Biochemist: The target is a bacterial transcriptional activator domain-containing protein from Streptomyces: MPYLYYAVHKYPLRERFVWLLMLALYRSDRGNEALTVYADHRSRVVRELGAEPGQALRALQGRLLLQDPQLMVLSTLRQDSGAAGGPPTPFPESPLARQSPLR

The starting design is a 74-residue minibinder: SSEEEKRRIRAEIRQLVREFRAWVRHKRHLIAEISRLTGVSYAEVAAELAEDRRRDLREFREIYRELRRRLRAA

A model of the two together, with the target as the first chain:
Amino acid sequence: MPYLYYAVHKYPLRERFVWLLMLALYRSDRGNEALTVYADHRSRVVRELGAEPGQALRALQGRLLLQDPQLMVLSTLRQDSGAAGGPPTPFPESPLARQSPLR
Amino acid sequence: SSEEEKRRIRAEIRQLVREFRAWVRHKRHLIAEISRLTGVSYAEVAAELAEDRRRDLREFREIYRELRRRLRAA
């Protein structure tokens, strides 16, 4: 998954890319690496922003620790296509909504 | 000198454009990789990353405009 790793390297605070990398690693039987990716991201967010990772990443980390089998059978990146009141958002919004420029 | 400054700014513009084009190409492969790894269609993945693409274009345009202003002023 070289393209996901590069995306996370280029935009390390875009939690949407981190979330996708963690999921892809878990589905590839690389759950230990997914947990390392989370830990490295958390260290960066704490150090640089004085914050914790967003709720979606924290939730995914918890599901990885429990080896949640539902993560192996996701047919869409949407969390719940029947969510009340509005269109579903398949990617959680990051508390770090802005990222570095392309430089 | 003014000519040296202009040369430096032109080189920065060329590098900005190269880097942006490379990132656009990379994102096509990224969407395909995510689609393959998740079973979600390419079109759905592209739609989910559409705001990231718009943000990247907006940021590119802002930097490009600033470099163009500096080139004219040098």
């Amino acid at each position: 998954m070289p393209y996901l790793y590069y995306a996370v390297h280029k935009y390390p605070l875009r939690e949407r890319f981190v979330w996708l990398l963690m999921l892809a690693l878990y589905r590839s039987d690389r759950g230990n690496e997914a947990l390392t990716v989370y830990a490295d991201h958390r260290s960066r967010v704490v150090r640089e922003l004085g914050a914790e990772p967003g709720q979606a990443l924290r939730a995914l980390q918890g599901r990885l620790l429990l080896q949640d089998p539902q993560l192996m059978v996701l047919s869409t990146l949407r969390q719940d296509s029947g969510a009340a009141g509005g269109p579903p958002t398949p990617f959680p919004e990051s508390p770090l909504a802005r990222q570095s420029p392309l430089r | 000198s003014s000519e040296e400054e202009k040369r430096r700014i032109r080189a920065e513009i060329r590098q900005l454009v190269r880097e942006f084009r490379a990132w656009v190409r990379h994102k096509r492969h990224l969407i395909a990789e995510i689609s393959r790894l998740t079973g979600v269609s390419y079109a759905e993945v592209a739609a989910e990353l559409a705001e990231d693409r718009r943000r990247d274009l907006r940021e590119f345009r802002e930097i490009y405009r600033e470099l163009r202003r500096r080139l004219r002023a040098a």

All structures and outcomes here are computed predictions, not measurements.

How does Lys27Met alter the way the binder recognises the target?

Structural biologist: Predicted recognition improves, and this mutant becomes the current lead. Neither side chain at this first-helix position steadily touches the target, so direct contacts don't explain the gain. Elsewhere, binder Leu16 and Glu19 pick up target Leu96, while binder Phe20 and Trp23 lose some packing.

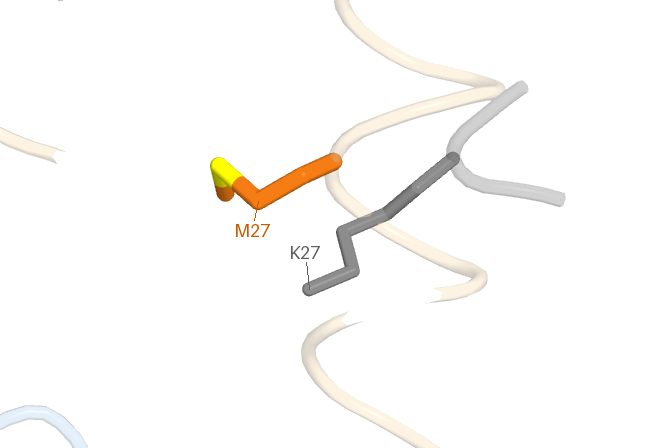
Lys27Met, with the old side chain gray and the new one orange; target residues, blue in close-ups, are too distant to appear here. Each close-up shows one of several predicted models, with close polar atoms joined by dashes; a bond that most other predictions lack is treated as absent in the text.

Biochemist: Could Asp52Glu/Glu59Asp cost the current lead some of its grip?

Structural biologist: No, the modelled grip stays about the same, and neither replacement is kept. In the binder's second helix, residue 52 still rests against target Arg16 but loses their salt bridge, while the shorter Asp59 lets go of target Ser94 and Pro95. New packing by binder Trp23 may compensate.

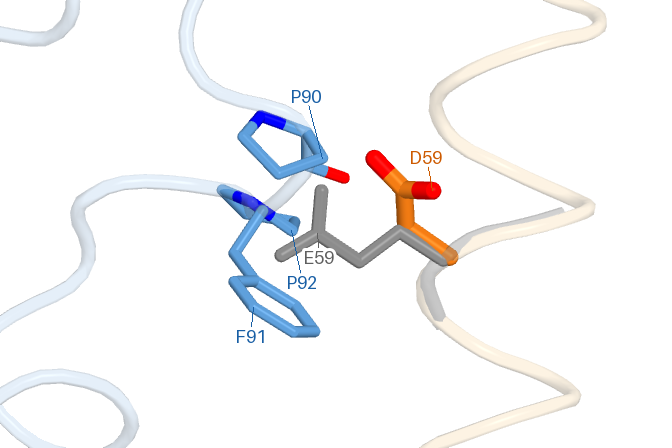
Glu59Asp, with target Pro90, Phe91 and Pro92.

Biochemist: How would you describe the impact of Glu48Arg on binding?

Structural biologist: Negative, the prediction says. Glu48, in the binder's second helix, forms a salt bridge with target Arg16. Arginine puts like charges together instead, and the binder shifts. New hydrogen bonds to the backbone of target Leu77 and Arg78 apparently cannot make up for that.

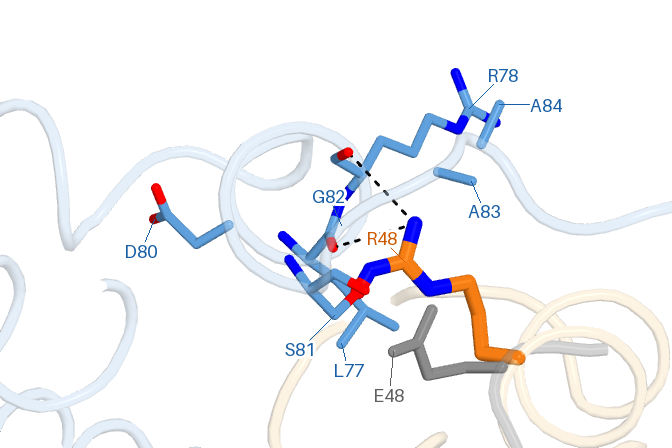
Glu48Arg, with target Leu77, Arg78 and Ser81.

Biochemist: Does Trp23Arg/Asp52Glu favour binding or disfavour it?

Structural biologist: It strongly disfavours predicted binding. The binder's first-helix Trp23 only grazes target Tyr11 and Pro95; arginine hydrogen-bonds to that tyrosine but brings positive charge near target Arg14. The binder moves, and its residue 52 switches salt bridges from target Arg16 to Arg14. Asp52Glu is tolerated in the earlier pair, so I suspect the arginine, though it isn't tested alone.

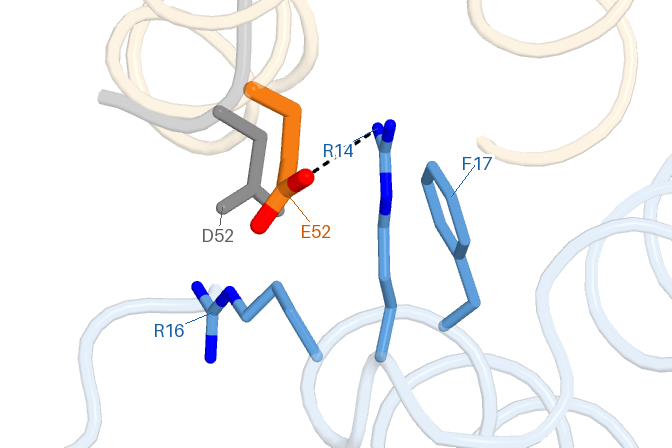
Asp52Glu, with target Arg14, Arg16 and Phe17.

Biochemist: Say whether Ile34Thr/Asp56Val hurts or helps binding.

Structural biologist: It is predicted to hurt badly. The binder's first-helix Ile34 lies against target Leu4 and Leu20, whereas the smaller, more polar threonine reaches only Leu20. In the second helix, valine keeps Asp56's contact with target Pro95 but loses its salt bridge to target Arg14. Either loss could matter.

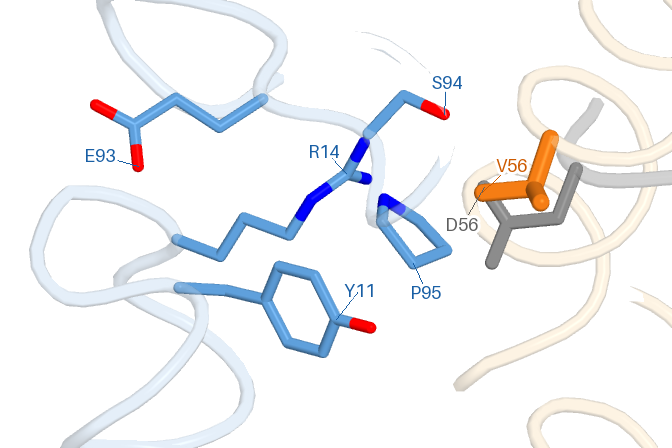
Asp56Val, with target Tyr11, Arg14 and Pro95.

Biochemist: How does Glu48Lys alter recognition of the target?

Structural biologist: Computed recognition worsens. Lysine still touches target Leu77, but the salt bridge to target Arg16 disappears and the binder shifts. With both positive replacements faring worse, this position seems to need its negative charge.

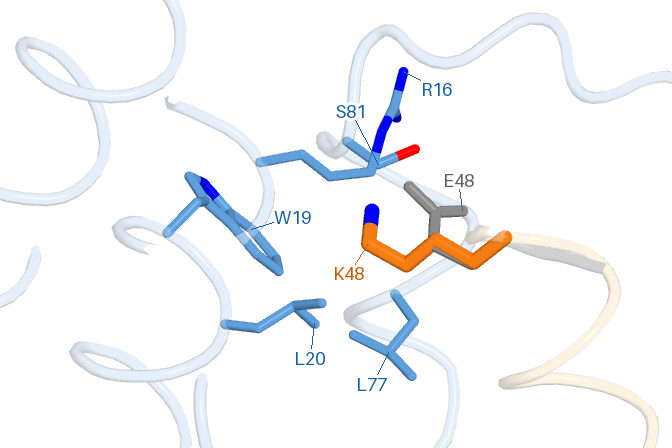
Glu48Lys, with target Arg16, Leu77 and Ser81.

Biochemist: Could Glu59Leu cost the binder some of its grip?

Structural biologist: Yes, the predicted grip loosens. Binder Glu59 hydrogen-bonds to target Ser94 and leans on Pro95 beside it, while leucine merely brushes that stretch. Yet the Asp59 double mutant gives up those contacts without an overall penalty, so their loss isn't a full explanation.

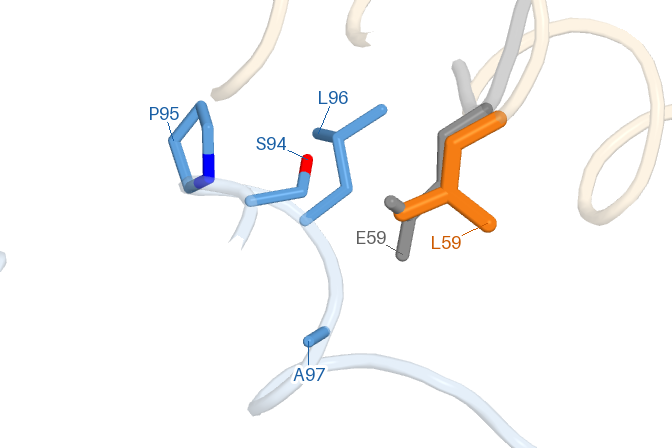
Glu59Leu, with target Ser94, Pro95, Leu96 and Ala97.

Biochemist: What impact does Leu49Met have on binding?

Structural biologist: A strongly negative one, by prediction. Leu49, in the binder's second helix, nestles against target Arg16 and Phe17. Its branched shape may fit better than flexible methionine, but the mutant can't be placed reliably on the target, so that remains a guess.

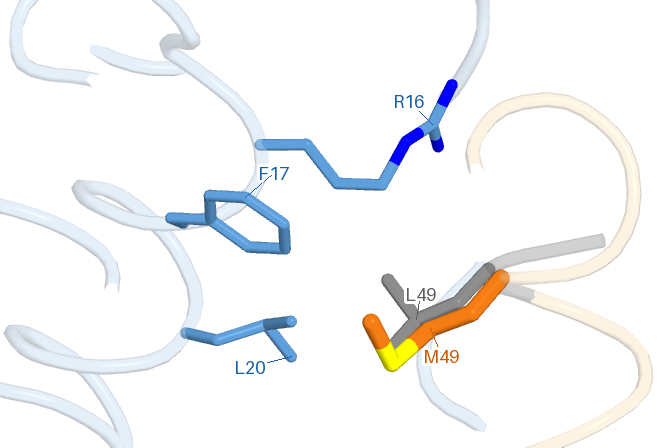
Leu49Met overlaid on the current lead's pose, with target Arg16, Phe17 and Leu20.

Biochemist: Does Val40Lys favour binding or disfavour it?

Structural biologist: It heavily disfavours binding in the model. Val40, in the binder's loop, makes a hydrophobic contact with target Leu77; lysine finds no lasting partner. The binder settles differently and gains polar contacts elsewhere, but a charged side chain seems ill suited to this spot.

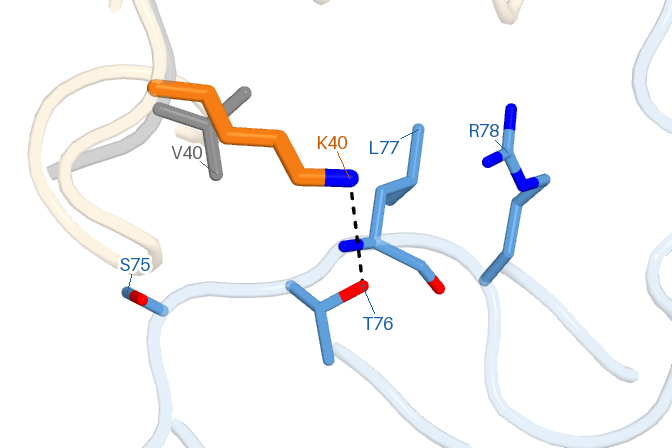
Val40Lys, with target Thr76, Leu77 and Arg78.

Biochemist: Tell me whether Gly39Gln/Glu51Trp hurts or helps.

Structural biologist: Neither, as far as predicted binding goes, so the current lead stands. Binder loop residue 39 only skims target Arg27 either way. In the second helix, Glu51 has no stable contact, while tryptophan lies along target Gly85 through Pro88. Packing is lost elsewhere, however, and the added contact brings no net gain.

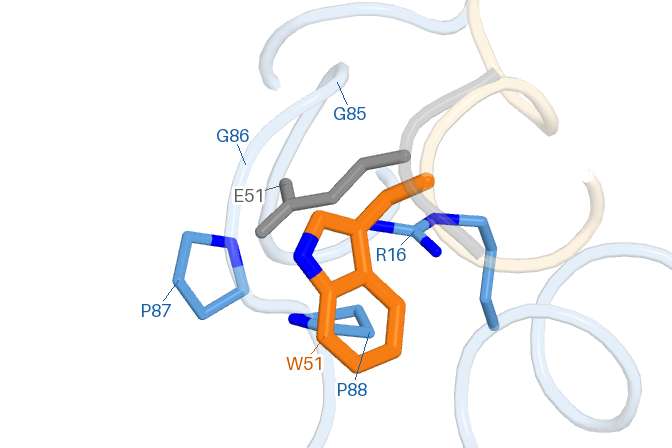
Glu51Trp, with target Arg16 and Gly85 through Pro88.

Biochemist: How does His26Ala/Tyr64Arg change recognition?

Structural biologist: Modelled recognition worsens sharply, and the pose changes. The binder's first-helix His26 touches target Tyr3 and Tyr6, but alanine retains only Tyr6. Second-helix residue 64 has no steady partner before or after. Losing the histidine ring is a plausible cause, though the two effects aren't separated.

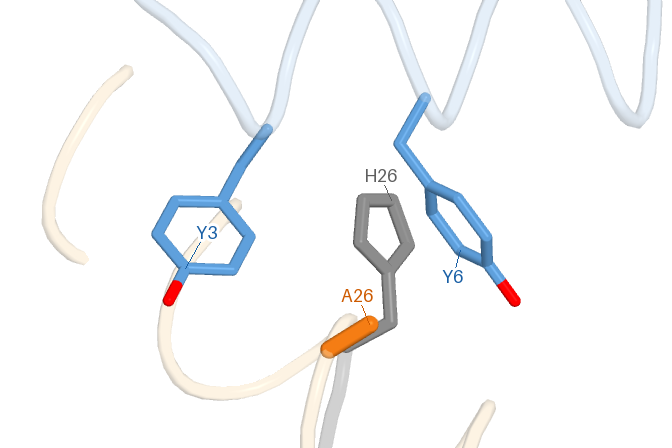
His26Ala, with target Tyr3 and Tyr6.

Biochemist: Could Glu33Ser/Glu48Met cost the binder some grip?

Structural biologist: Yes, the expected grip loosens greatly. The binder's first-helix Glu33 lies across the target's first three residues and hydrogen-bonds to the backbone of target Tyr3 and Leu4, near a helix start, where an acid is generally welcome. Serine keeps only the packing against Tyr3. Binder Met48 also forfeits the salt bridge to target Arg16, so two likely anchors go together.

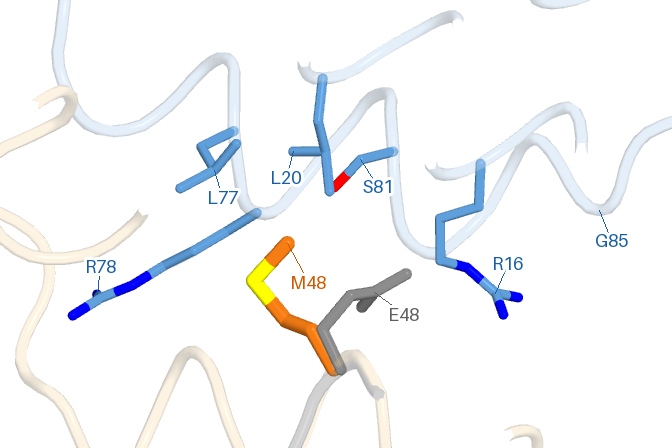
Glu48Met, with target Arg16, Leu77 and Arg78.

Biochemist: How would you describe the impact of Thr38Ile/Val40Met?

Structural biologist: Positive for predicted binding, and this mutant becomes the current lead. At the end of the binder's first helix, residue 38 keeps its backbone hydrogen bond to target Arg27 and trades target Leu77 for Leu23 and Ala24. As the binder repositions, its residue 40 moves from target Leu77 to Pro90 and Phe91. Better hydrophobic packing is a reasonable inference, with neither replacement singled out.

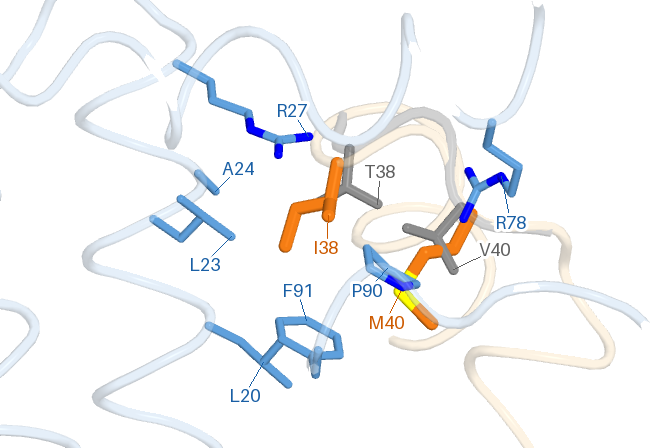
Thr38Ile/Val40Met, with target Leu23, Ala24, Arg27, Pro90 and Phe91.

Biochemist: Does His26Phe/Arg55Asn favour binding or disfavour it?

Structural biologist: It favours computed binding, so both replacements join the current lead. Binder His26 by now touches only target Tyr6, whereas phenylalanine spans target Tyr3, Tyr6 and Ala7. In the binder's second helix, Asn55 gives up contact with target Pro101 but removes a positive charge near target Arg14. Fuller aromatic packing and reduced repulsion could both contribute. The pose also adjusts, bringing binder Met40 onto target Leu77.

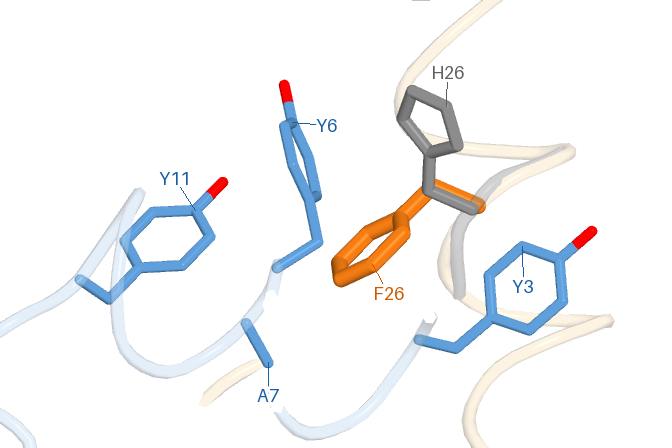
His26Phe, with target Tyr3, Tyr6, Ala7 and Tyr11.

Biochemist: Say whether Phe20Tyr/Asp52Arg hurts or helps binding.

Structural biologist: It is expected to hurt severely. In the binder's first helix, Tyr20 reaches target Leu96, where phenylalanine has no regular contact. But binder Arg52 loses the salt bridge to target Arg16 and sits near target Arg14. Since the Asp52Glu/Glu59Asp mutant tolerates losing that bridge, repulsion may be the greater problem, although the tyrosine can't be cleared.

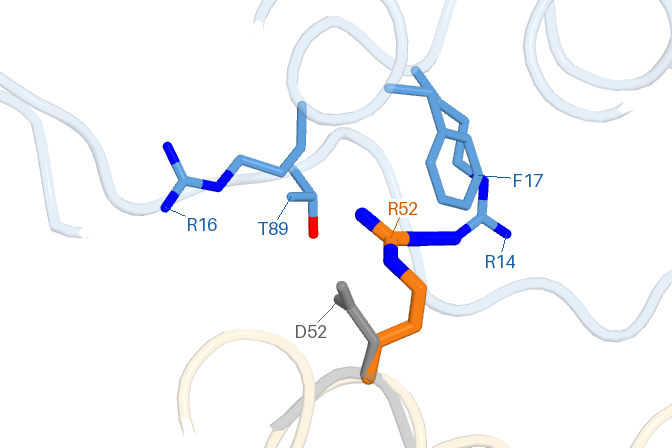
Asp52Arg, with target Arg14, Arg16 and Phe17.

Biochemist: How does Phe20Met/Glu33Arg alter recognition?

Structural biologist: Predicted recognition becomes far worse. Binder residue 20 makes no persistent contact in either form. Binder Arg33 still touches target Tyr3, but loses glutamate's contact with target Met1 and its hydrogen bonds to the target backbone. That echoes the Ser33 mutant, though both carry a second replacement.

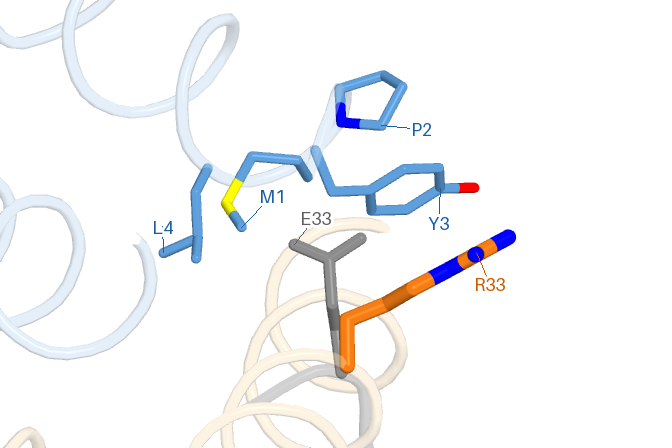
Glu33Arg, with target Met1, Pro2, Tyr3 and Leu4.

Biochemist: Which design comes out best overall?

Structural biologist: The one carrying Lys27Met, Thr38Ile/Val40Met and His26Phe/Arg55Asn. Its predicted binding is far better than the starting design's, and its interface is modelled with confidence: SSEEEKRRIRAEIRQLVREFRAWVRFMRHLIAEISRLIGMSYAEVAAELAEDRRNDLREFREIYRELRRRLRAA

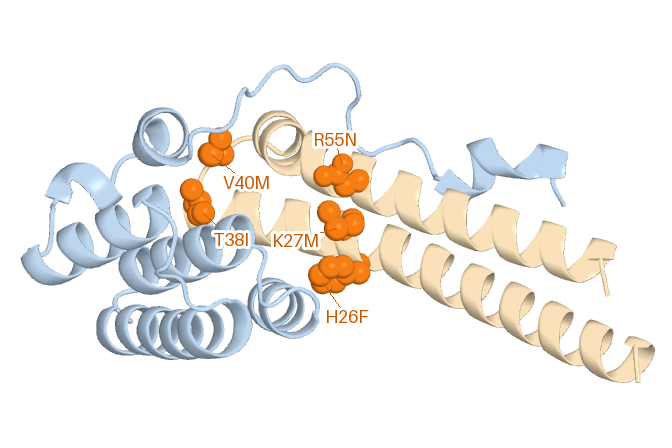
The final complex, with the target pale blue, the binder pale orange and the replaced side chains as orange spheres.

Biochemist: So what does this target want from a binder?

Structural biologist: The predictions favour a hydrophobic face on the binder's first helix. That means an aromatic residue at 26 against target Tyr3 and Tyr6, with Leu30, Ile34, Leu37 and Ile38 covering the target patch of Leu4, Phe17, Leu20, Leu23 and Ala24. Alongside, binder Glu33 holds the backbone near the target's amino terminus, and a nonpolar loop residue at 40 meets target Leu77.

On the second helix, they favour acids facing the target's arginines: binder Glu48 and Asp52 for Arg16, Asp56 for Arg14, and Glu44 for Arg78. Among these, Glu48 has the most direct support. Binder Leu49 is worth keeping too, since even methionine fares much worse.

They argue against positive charges near target Arg14 and Arg16, lysine at binder position 40 and leucine at 59. Smaller side chains at 26, 33 and 34, or arginine at 33, also look risky, though that evidence comes only from paired replacements.